# Mutating an antibody Fv against Schistosoma charged multivesicular body protein 1a

The target is Schistosoma charged multivesicular body protein 1a, possibly just one domain of it: MFGNRTDKLQDSLIQLRISAKQVMRFSEKAARESEVQKQKLKKALTSGNIECGRIYAENAIRKQKESTNYLRMASRFDAVQSRVQTALTMNQVYFYRHCNFRW

The starting Fv, with each chain numbered sequentially: VH: QVQLVQSGAEVKKPGASVKVSCKASGYTFTGHKMNWVRQAPGQGLEWIGWIFPPSGGTKYNEKFKGRVTMTRDTSISTAYMELSRLRSDDTAVYYCATEEVEEEKGLEYWGQGTLVTVSS VL: DIQMTQSPSSLSASVGDRVTITCKASQNILSYLAWFQQKPGKAPKALIYSASNLQSGVPSRFSGSGSGTDFTLTISSLQPEDFATYYCQQDLFFPYTFGQGTKLEIK

Computed backbone of the complex, before any changes:
């Protein structure tokens, strides 16, 4: 009974970490896309093309916000994982203490 | 060719702070997490944390939380790690190491290391 | 924190030998395991990622296997430049953790 509960908690930790990794990939992709738009903006300003520059700036800001939102989501998964890990650790310490003192 | 060049060795007294730099070249600095790992003399490796340069987001080993700060300057492709309230057991070689997220190749490239000695 | 335990802590071998080093994780890490080689006075060098994938530029005599909690690094025919300390590392859970190291010596 206790082993099965521990296994399910450990499986949940793995799933949370995998989800956090996937979301982190989205954050990094959006950040790279923001950098691409920033390079296009730099080139447009150097050429005096202000209207294209405005579009590239707006795109860069949007992608940076997207990246930040994904990073926040990944951090929420890490916070949940930390709470689950703490509960698993406390449950193991509690069980060990009660088993050792029951004689 | 990927190259990570770290700042030089430092000698500090207990209670002081140290800031180690890691200048990257040969890859897109903003495409990788920058990790910091330390190794006390004659000991194994200990992960300190990472910074993701585009956002500046960090993840720290809880052992160092409250004493470590990681920053970066993307204009010069440089990452920094500052460790405060130094103790003698913080004496170690501090490494930076890159971690590309998309391919998940782990800590692929390492800097040469920076020896930090903390003595009274 | 996930404890990574390497075996053996040290071993002696001759050029040409087949060498096997093991690494055990204290819980399931799927295949999120890397191997590093470190020579005295030098930074670690990445050898294997994701348990079995060879890093770029690493000789094919190095191979990795395993999943879950039990992992193995194998050097099929030991060369003089392979005498070093080897570390395993898990990168699924934070904090990332390393094994204590396995020192591979001549003879």
């Amino acid at each position: 009974m206790f082993g099965n509960r521990t296994d399910k908690l450990q499986d949940s930790l793995i799933q949370l970490r995998i989800s956090a990794k996937q979301v982190m990939r989205f954050s990094e992709k959006a950040a790279r896309e923001s950098e691409v738009q920033k390079q296009k903006l730099k080139k447009a300003l150097t050429s005096g093309n202000i209207e294209c520059g405005r579009i590239y700036a707006e795109n860069a800001i949007r992608k940076q916000k997207e990246s930040t939102n994904y990073l926040r989501m990944a951090s929420r998964f890490d916070a949940v994982q930390s709470r689950v890990q703490t509960a698993l650790t406390m449950n193991q310490v509690y069980f060990y203490r009660h088993c050792n003192f029951r004689w | 060719q990927v190259q990570l060049v770290q700042s030089g060795a430092e000698v500090k007294k207990p209670g002081a702070s140290v800031k180690v730099s890691c200048k990257a070249s040969g890859y897109t600095f903003t495409g990788h997490k920058m990790n910091w790992v330390r190794q006390a003399p004659g000991q194994g490796l200990e992960w300190i944390g990472w910074i993701f340069p585009p956002s500046g987001g960090t993840k720290y080993n809880e052992k160092f939380k409250g004493r470590v700060t990681m920053t970066r300057d993307t204009s010069i492709s440089t990452a920094y790690m500052e460790l405060s309230r130094l103790r003698s057991d913080d004496t170690a070689v501090y490494y930076c190491a890159t971690e590309e997220v998309e391919e998940e190749k782990g800590l692929e490239y390492w800097g040469q290391g920076t020896l930090v000695t903390v003595s009274s | 924190d996930i404890q990574m335990t390497q075996s053996p802590s040290s071993l002696s071998a001759s050029v040409g030998d087949r060498v096997t080093i093991t690494c055990k994780a204290s819980q399931n890490i799927l295949s999120y395991l890397a191997w590093f080689q470190q020579k005295p006075g030098k930074a670690p060098k990445a050898l294997i990622y994701s348990a079995s994938n060879l890093q770029s530029g690493v000789p094919s005599r190095f191979s990795g296997s395993g999943s879950g909690t039990d992992f193995t690094l194998t050097i099929s025919s030991l060369q003089p430049e392979d005498f070093a300390t080897y570390y395993c590392q898990q990168d699924l859970f934070f904090p990332y953790t390393f094994g204590q190291g396995t020192k591979l010596e001549i003879k």

All structures and effects on binding described here are computed predictions, and none has been measured.

## Step 1: Heavy 52 and 57, light 94

Heavy Phe52→Arg, heavy Gly57→Val and light Phe94→Thr together underperform the starting design, our first baseline, in silico. In CDR-H2, Arg52 keeps the contact with target Met24 and turns packing against target Glu28 into a salt bridge, while Val57 finds no lasting partner. In CDR-L3, Thr94 only grazes target Arg17, which the phenylalanine lay against. Losing that ring may outweigh the new charge pair, but the effects cannot be separated.

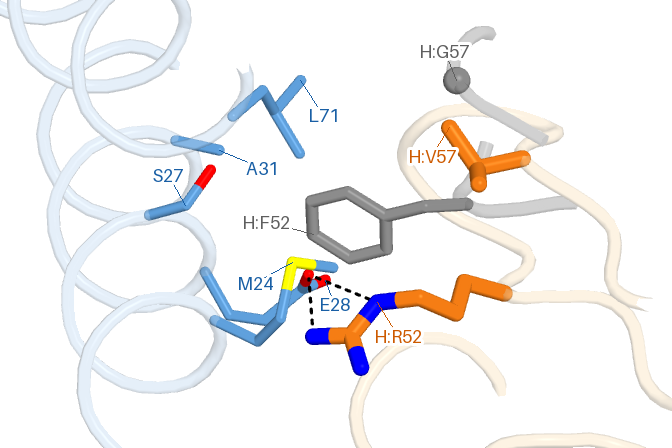
Heavy Phe52→Arg and Gly57→Val with target Met24, Glu28 and Leu71, showing old side chains in gray, new ones in orange and target residues in blue. These views use one predicted model apiece and draw its polar contacts as dashes; the text counts only contacts that most of the models share.

## Step 2: Heavy 52

Heavy Phe52→Ser runs about level with the baseline in silico and is not kept. The ring's packing against target Met24 and Glu28 gives way to a hydrogen bond with Glu28. Apparently a small polar group can make up for the lost surface.

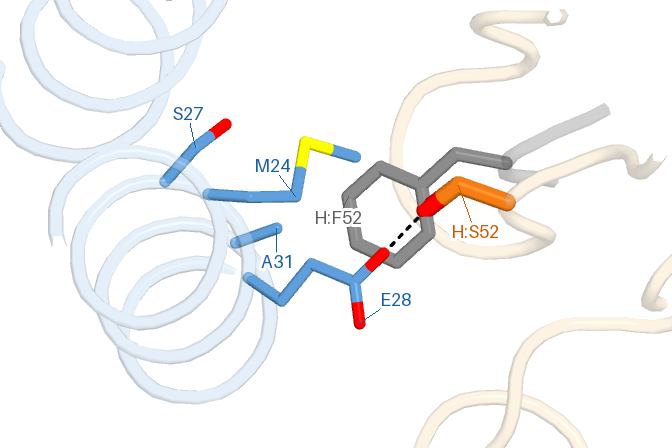
Heavy Phe52→Ser with target Met24, Ser27, Glu28 and Ala31.

## Step 3: Heavy 30 and 33, light 32

With heavy Thr30→Ile, heavy Lys33→Ile and light Tyr32→Phe, the design underperforms badly in silico. In the baseline, the two CDR-H1 residues brush target Glu35 and Glu28 respectively, and Tyr32 of CDR-L1 rests against target Ile18 and Lys21. The variant cannot be placed reliably on the target, so there are no new contacts to read. Stripping polar groups from beside charged residues is a plausible cause.

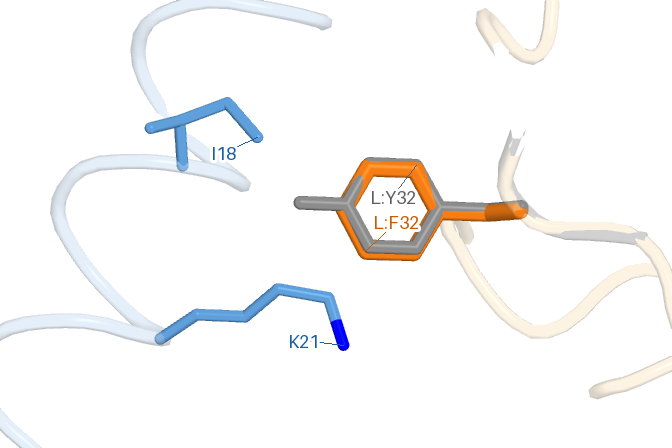
Light Tyr32→Phe, laid onto the baseline pose, with target Ile18 and Lys21.

## Step 4: Heavy 55, light 94

Heavy Ser55→Thr with light Phe94→Tyr outperforms the baseline in silico and replaces it. Ser55 only skimmed target Gln64 and Leu71, whereas threonine, with its extra methyl, settles against Ser67, Thr68 and Leu71. Tyr94 keeps a ring on target Arg17 and also reaches Asp78.

Heavy Lys33, Trp50 and Phe52 pick up target Met24, Leu71 and Ser27 respectively, though heavy Glu104 loses its packing against target Arg25. The pair probably helps by making a fuller fit, but neither mutation can be credited alone.

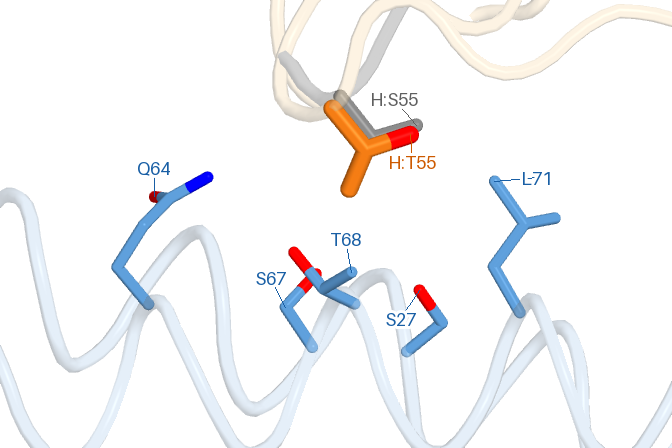
Heavy Ser55→Thr with target Gln64, Ser67, Thr68 and Leu71.

## Step 5: Light 91 and 93

Light Asp91→Trp and Phe93→Leu underperform by a wide margin in silico. Trp91 preserves the backbone hydrogen bond to target Lys21 but removes a negative charge from a basic neighborhood. Leu93 still meets target Leu13 and Arg17, yet misses Ile14, which the phenylalanine covered.

Light Tyr94 gains a hydrogen bond to Arg17, but heavy Lys33 now sits close to that same positive residue, and heavy Lys59 loses its salt bridge with target Asp78. Poorer charge matching and thinner packing may both contribute.

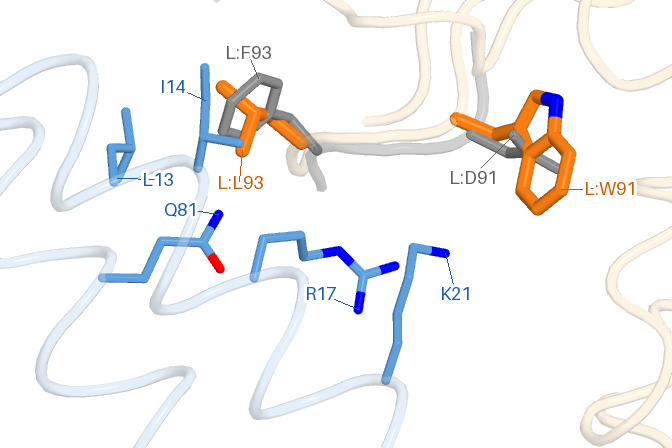
Light Phe93→Leu and Asp91→Trp with target Leu13, Ile14, Arg17 and Lys21.

## Step 6: Heavy 52

Heavy Phe52→Leu underperforms in silico. Leucine leaves target Met24, Ser27 and Glu28 for Leu71, and its neighbors lose their holds: heavy Trp50 on target Leu71, Pro54 on Gln64, and Thr55 on Ser67. Since serine was tolerated on the earlier baseline, the trouble is probably less the missing ring than the abandoned Glu28 contact and the disturbed loop.

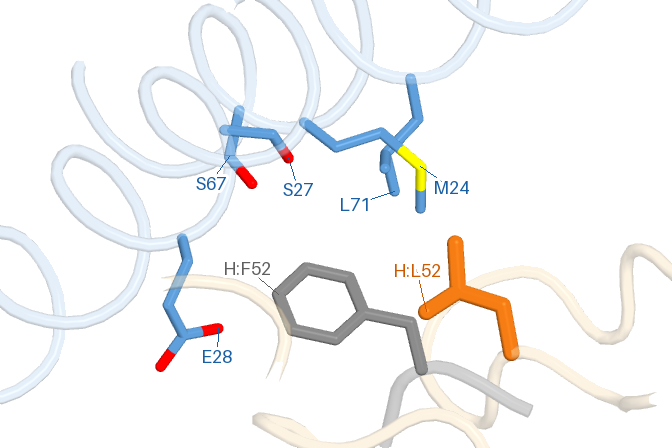
Heavy Phe52→Leu with target Met24, Ser27, Glu28 and Leu71.

## Step 7: Heavy 33

In silico, heavy Lys33→Arg underperforms the baseline. Lysine lies against target Met24, which arginine hardly reaches. Heavy Phe52 also loses Met24, while heavy Trp50 and Pro54 let go of target Leu71 and Gln64. The charge is unchanged, so the broader guanidinium group seems to fit poorly beside CDR-H2.

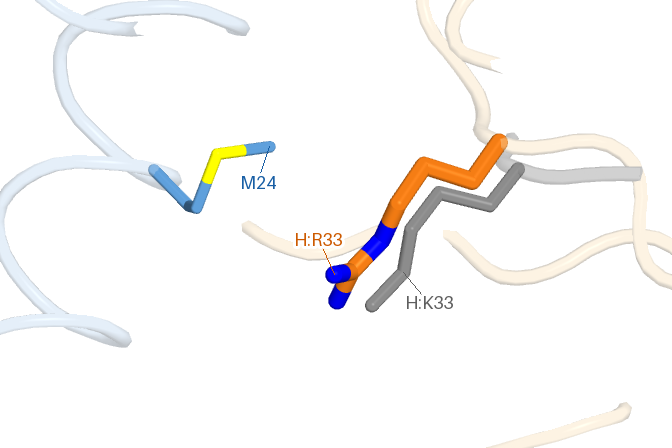
Heavy Lys33→Arg with target Met24.

## Step 8: Heavy 33, light 32 and 92

Combining heavy Lys33→Val, light Tyr32→Asp and light Leu92→Tyr gives a design that underperforms severely in silico. The original side chains lie against target Met24, Ile18 and Lys21, and Arg17 respectively, and Leu92 also hydrogen-bonds to Arg17 through the backbone. No trustworthy complex emerges for comparison. As in step 3, heavy Lys33 and light Tyr32 are both replaced, which casts suspicion on those changes without isolating either.

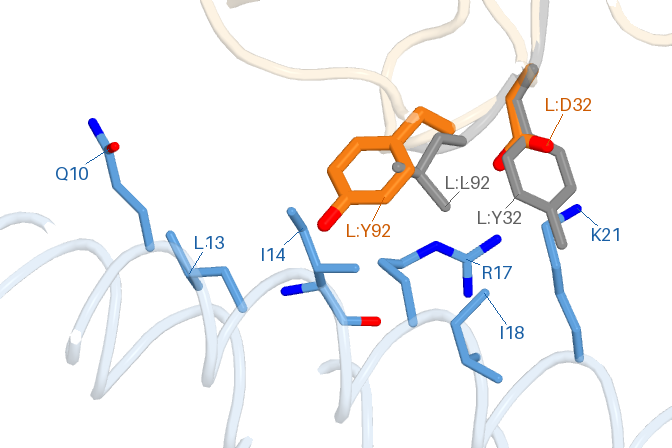
Light Leu92→Tyr and Tyr32→Asp, laid onto the baseline pose, with target Arg17, Ile18 and Lys21.

## Step 9: Heavy 54 and 57, light 93

Heavy Pro54→Ser, heavy Gly57→Tyr and light Phe93→Tyr outperform the baseline in silico, and all three carry forward. Ser54 gives up proline's packing against target Ala31 but still hydrogen-bonds to Gln64. Where glycine scarcely met target Leu71, Tyr57 lays a ring against it and hydrogen-bonds to Ser75. Light Tyr93 retains target Leu13 and Arg17 but loses Ile14.

CDR-H1 also engages, with heavy Thr28 against target Arg32 and Glu35 and the backbone of heavy Gly31 bonded to Arg32. These additions seem to outweigh the contacts lost by heavy Trp50, Thr55 and Val101, though the credit belongs to the set.

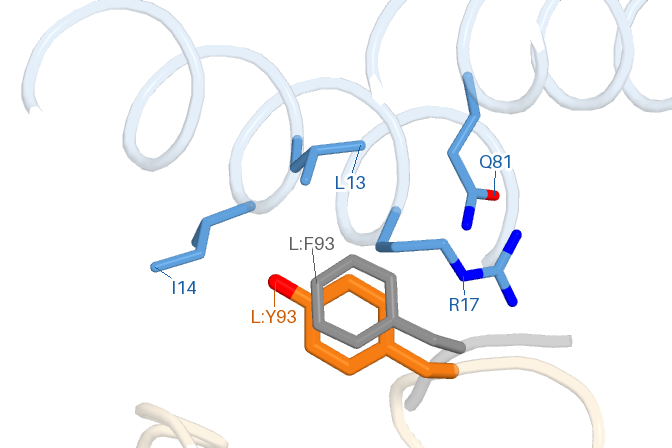
Light Phe93→Tyr with target Leu13, Ile14 and Arg17.

## Step 10: Light 94

Light Tyr94→Lys underperforms sharply in silico. A ring resting against target Arg17 becomes a positive charge beside it, and heavy Lys33 loses its packing against target Glu28. Repulsion added to lost packing is the likely explanation, and it fits with every retained design having an aromatic residue here.

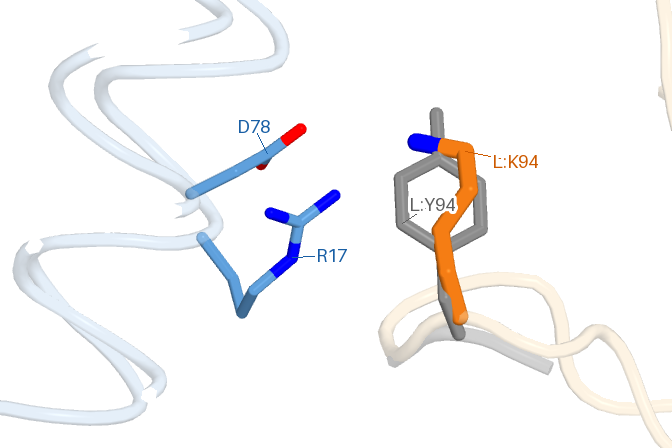
Light Tyr94→Lys with target Arg17 and Asp78.

## Step 11: Light 32

The variant with light Tyr32→Trp underperforms in silico. Both rings lie against target Lys21, and light Leu92 even gains contact with that lysine, so the contacts do not explain the drop.

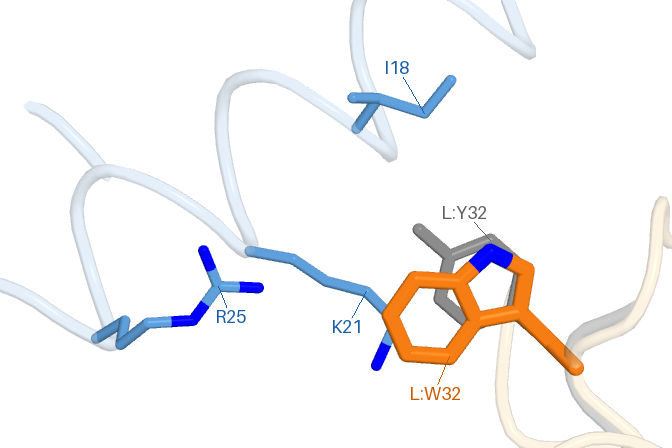
Light Tyr32→Trp with target Ile18, Lys21 and Arg25.

## Step 12: Heavy 102, light 93

Heavy Glu102→Ala with light Tyr93→Phe roughly matches the baseline in silico, and neither is adopted. Alanine forfeits the packing and salt bridge that this CDR-H3 glutamate made with target Arg32, while Phe93 regains target Ile14. Either the effects cancel or both are small.

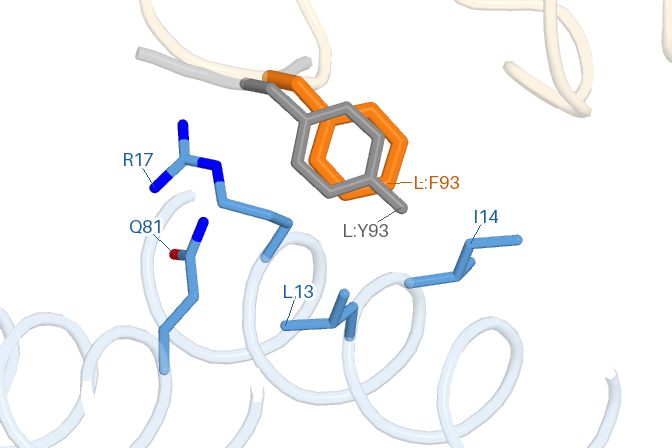
Light Tyr93→Phe with target Leu13, Ile14 and Arg17.

## Step 13: Heavy 101

Heavy Val101→Thr outperforms in silico and becomes the baseline. Valine merely packed against target Arg25 and Glu28. Threonine, nearly the same shape, stays against Glu28, hydrogen-bonds to it, and adds a backbone hydrogen bond to Arg25. A hydroxyl appears to suit this charged spot better than a methyl, even though heavy Tyr57 loses its bond to target Ser75.

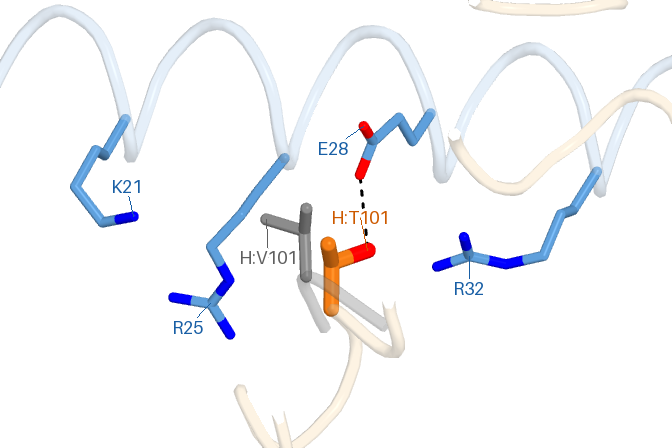
Heavy Val101→Thr with target Arg25 and Glu28.

## Step 14: Heavy 30, 31 and 32

Heavy Thr30→Asp, Gly31→Ser and His32→Ser jointly underperform in silico. Asp30 puts a negative charge near target Glu35, which threonine only brushed. Ser31 trades glycine's backbone hydrogen bond to target Arg32 for packing against Ala31 and Arg32, and Ser32 lacks the histidine's contact with Arg32.

Heavy Thr28 loses that arginine too, and heavy Lys33 loses its salt bridge with target Glu28. New contacts from heavy Phe52, Ser54 and Thr101 apparently cannot offset the loosening of CDR-H1.

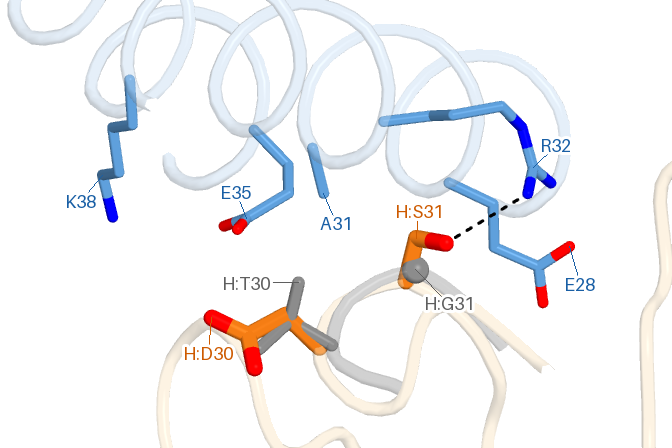
Heavy Gly31→Ser and Thr30→Asp with target Ala31, Arg32 and Glu35.

## Step 15: Heavy 28 and 33

Heavy Thr28→Gln and Lys33→Met underperform heavily in silico. Gln28 keeps target Arg32 but loses Glu35. Met33 still lies against target Met24, yet it no longer touches Glu28 and has no charge to pair with it. Heavy Phe52 shifts from Met24 to target Ser27 and Leu71. The missing salt bridge is a likely contributor, although two mutations are in play.

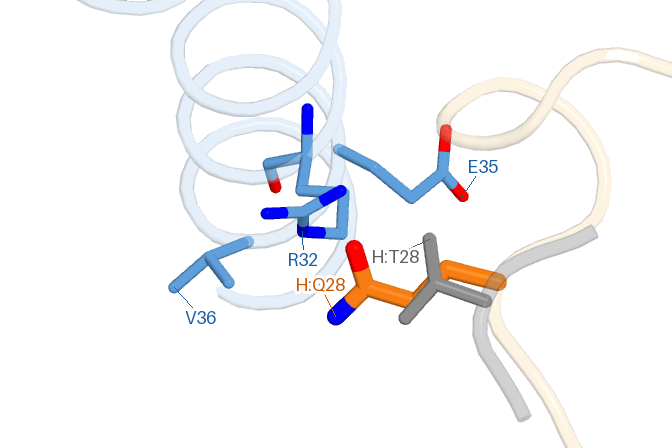
Heavy Thr28→Gln with target Arg32 and Glu35.

## The resulting design

The best design is the baseline from step 13, which far outperforms the start in silico and has a confidently predicted interface. It carries heavy Pro54→Ser, Ser55→Thr, Gly57→Tyr and Val101→Thr, plus light Phe93→Tyr and Phe94→Tyr.

Its sequence is: VH: QVQLVQSGAEVKKPGASVKVSCKASGYTFTGHKMNWVRQAPGQGLEWIGWIFPSTGYTKYNEKFKGRVTMTRDTSISTAYMELSRLRSDDTAVYYCATEETEEEKGLEYWGQGTLVTVSS VL: DIQMTQSPSSLSASVGDRVTITCKASQNILSYLAWFQQKPGKAPKALIYSASNLQSGVPSRFSGSGSGTDFTLTISSLQPEDFATYYCQQDLYYPYTFGQGTKLEIK

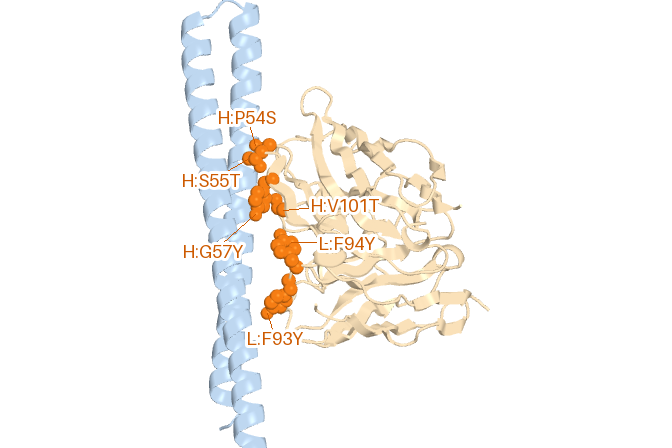
The final complex, with the target in pale blue, the binder in pale orange and side chains that differ from the start as orange spheres.

## What the predictions favor against this target

The site is helical and mixes charged side chains with hydrophobic patches. Around target Met24 and Glu28, the predictions favor lysine at heavy 33, which supplies both packing and a salt bridge, and a small hydroxyl side chain at heavy 101. Heavy Trp50 and Phe52 help cover Met24, although serine was tolerated at 52.

Target Arg25 and Arg32 are met by heavy Glu104 and Glu102, the latter possibly dispensable, and heavy Thr28, Gly31 and His32 also gather around Arg32. In CDR-H2, the favored combination is Ser54 bonding to target Gln64, Thr55 and Tyr57 covering Leu71, and Lys59 pairing with Asp78.

On the light chain, the predictions favor aromatic rings at 93 and 94 against target Arg17 and tyrosine at 32 against Lys21. Light Asp91 and Leu92 provide backbone hydrogen bonds to Lys21 and Arg17, while light Asn28 and Leu30 cover target Ile14.

Avoid a positive charge beside target Arg17, leucine at heavy 52, tryptophan at light 32 and, more tentatively, an acid beside target Glu35. Be wary of replacing heavy Lys33: every variant that does so underperforms in silico, even the one with arginine.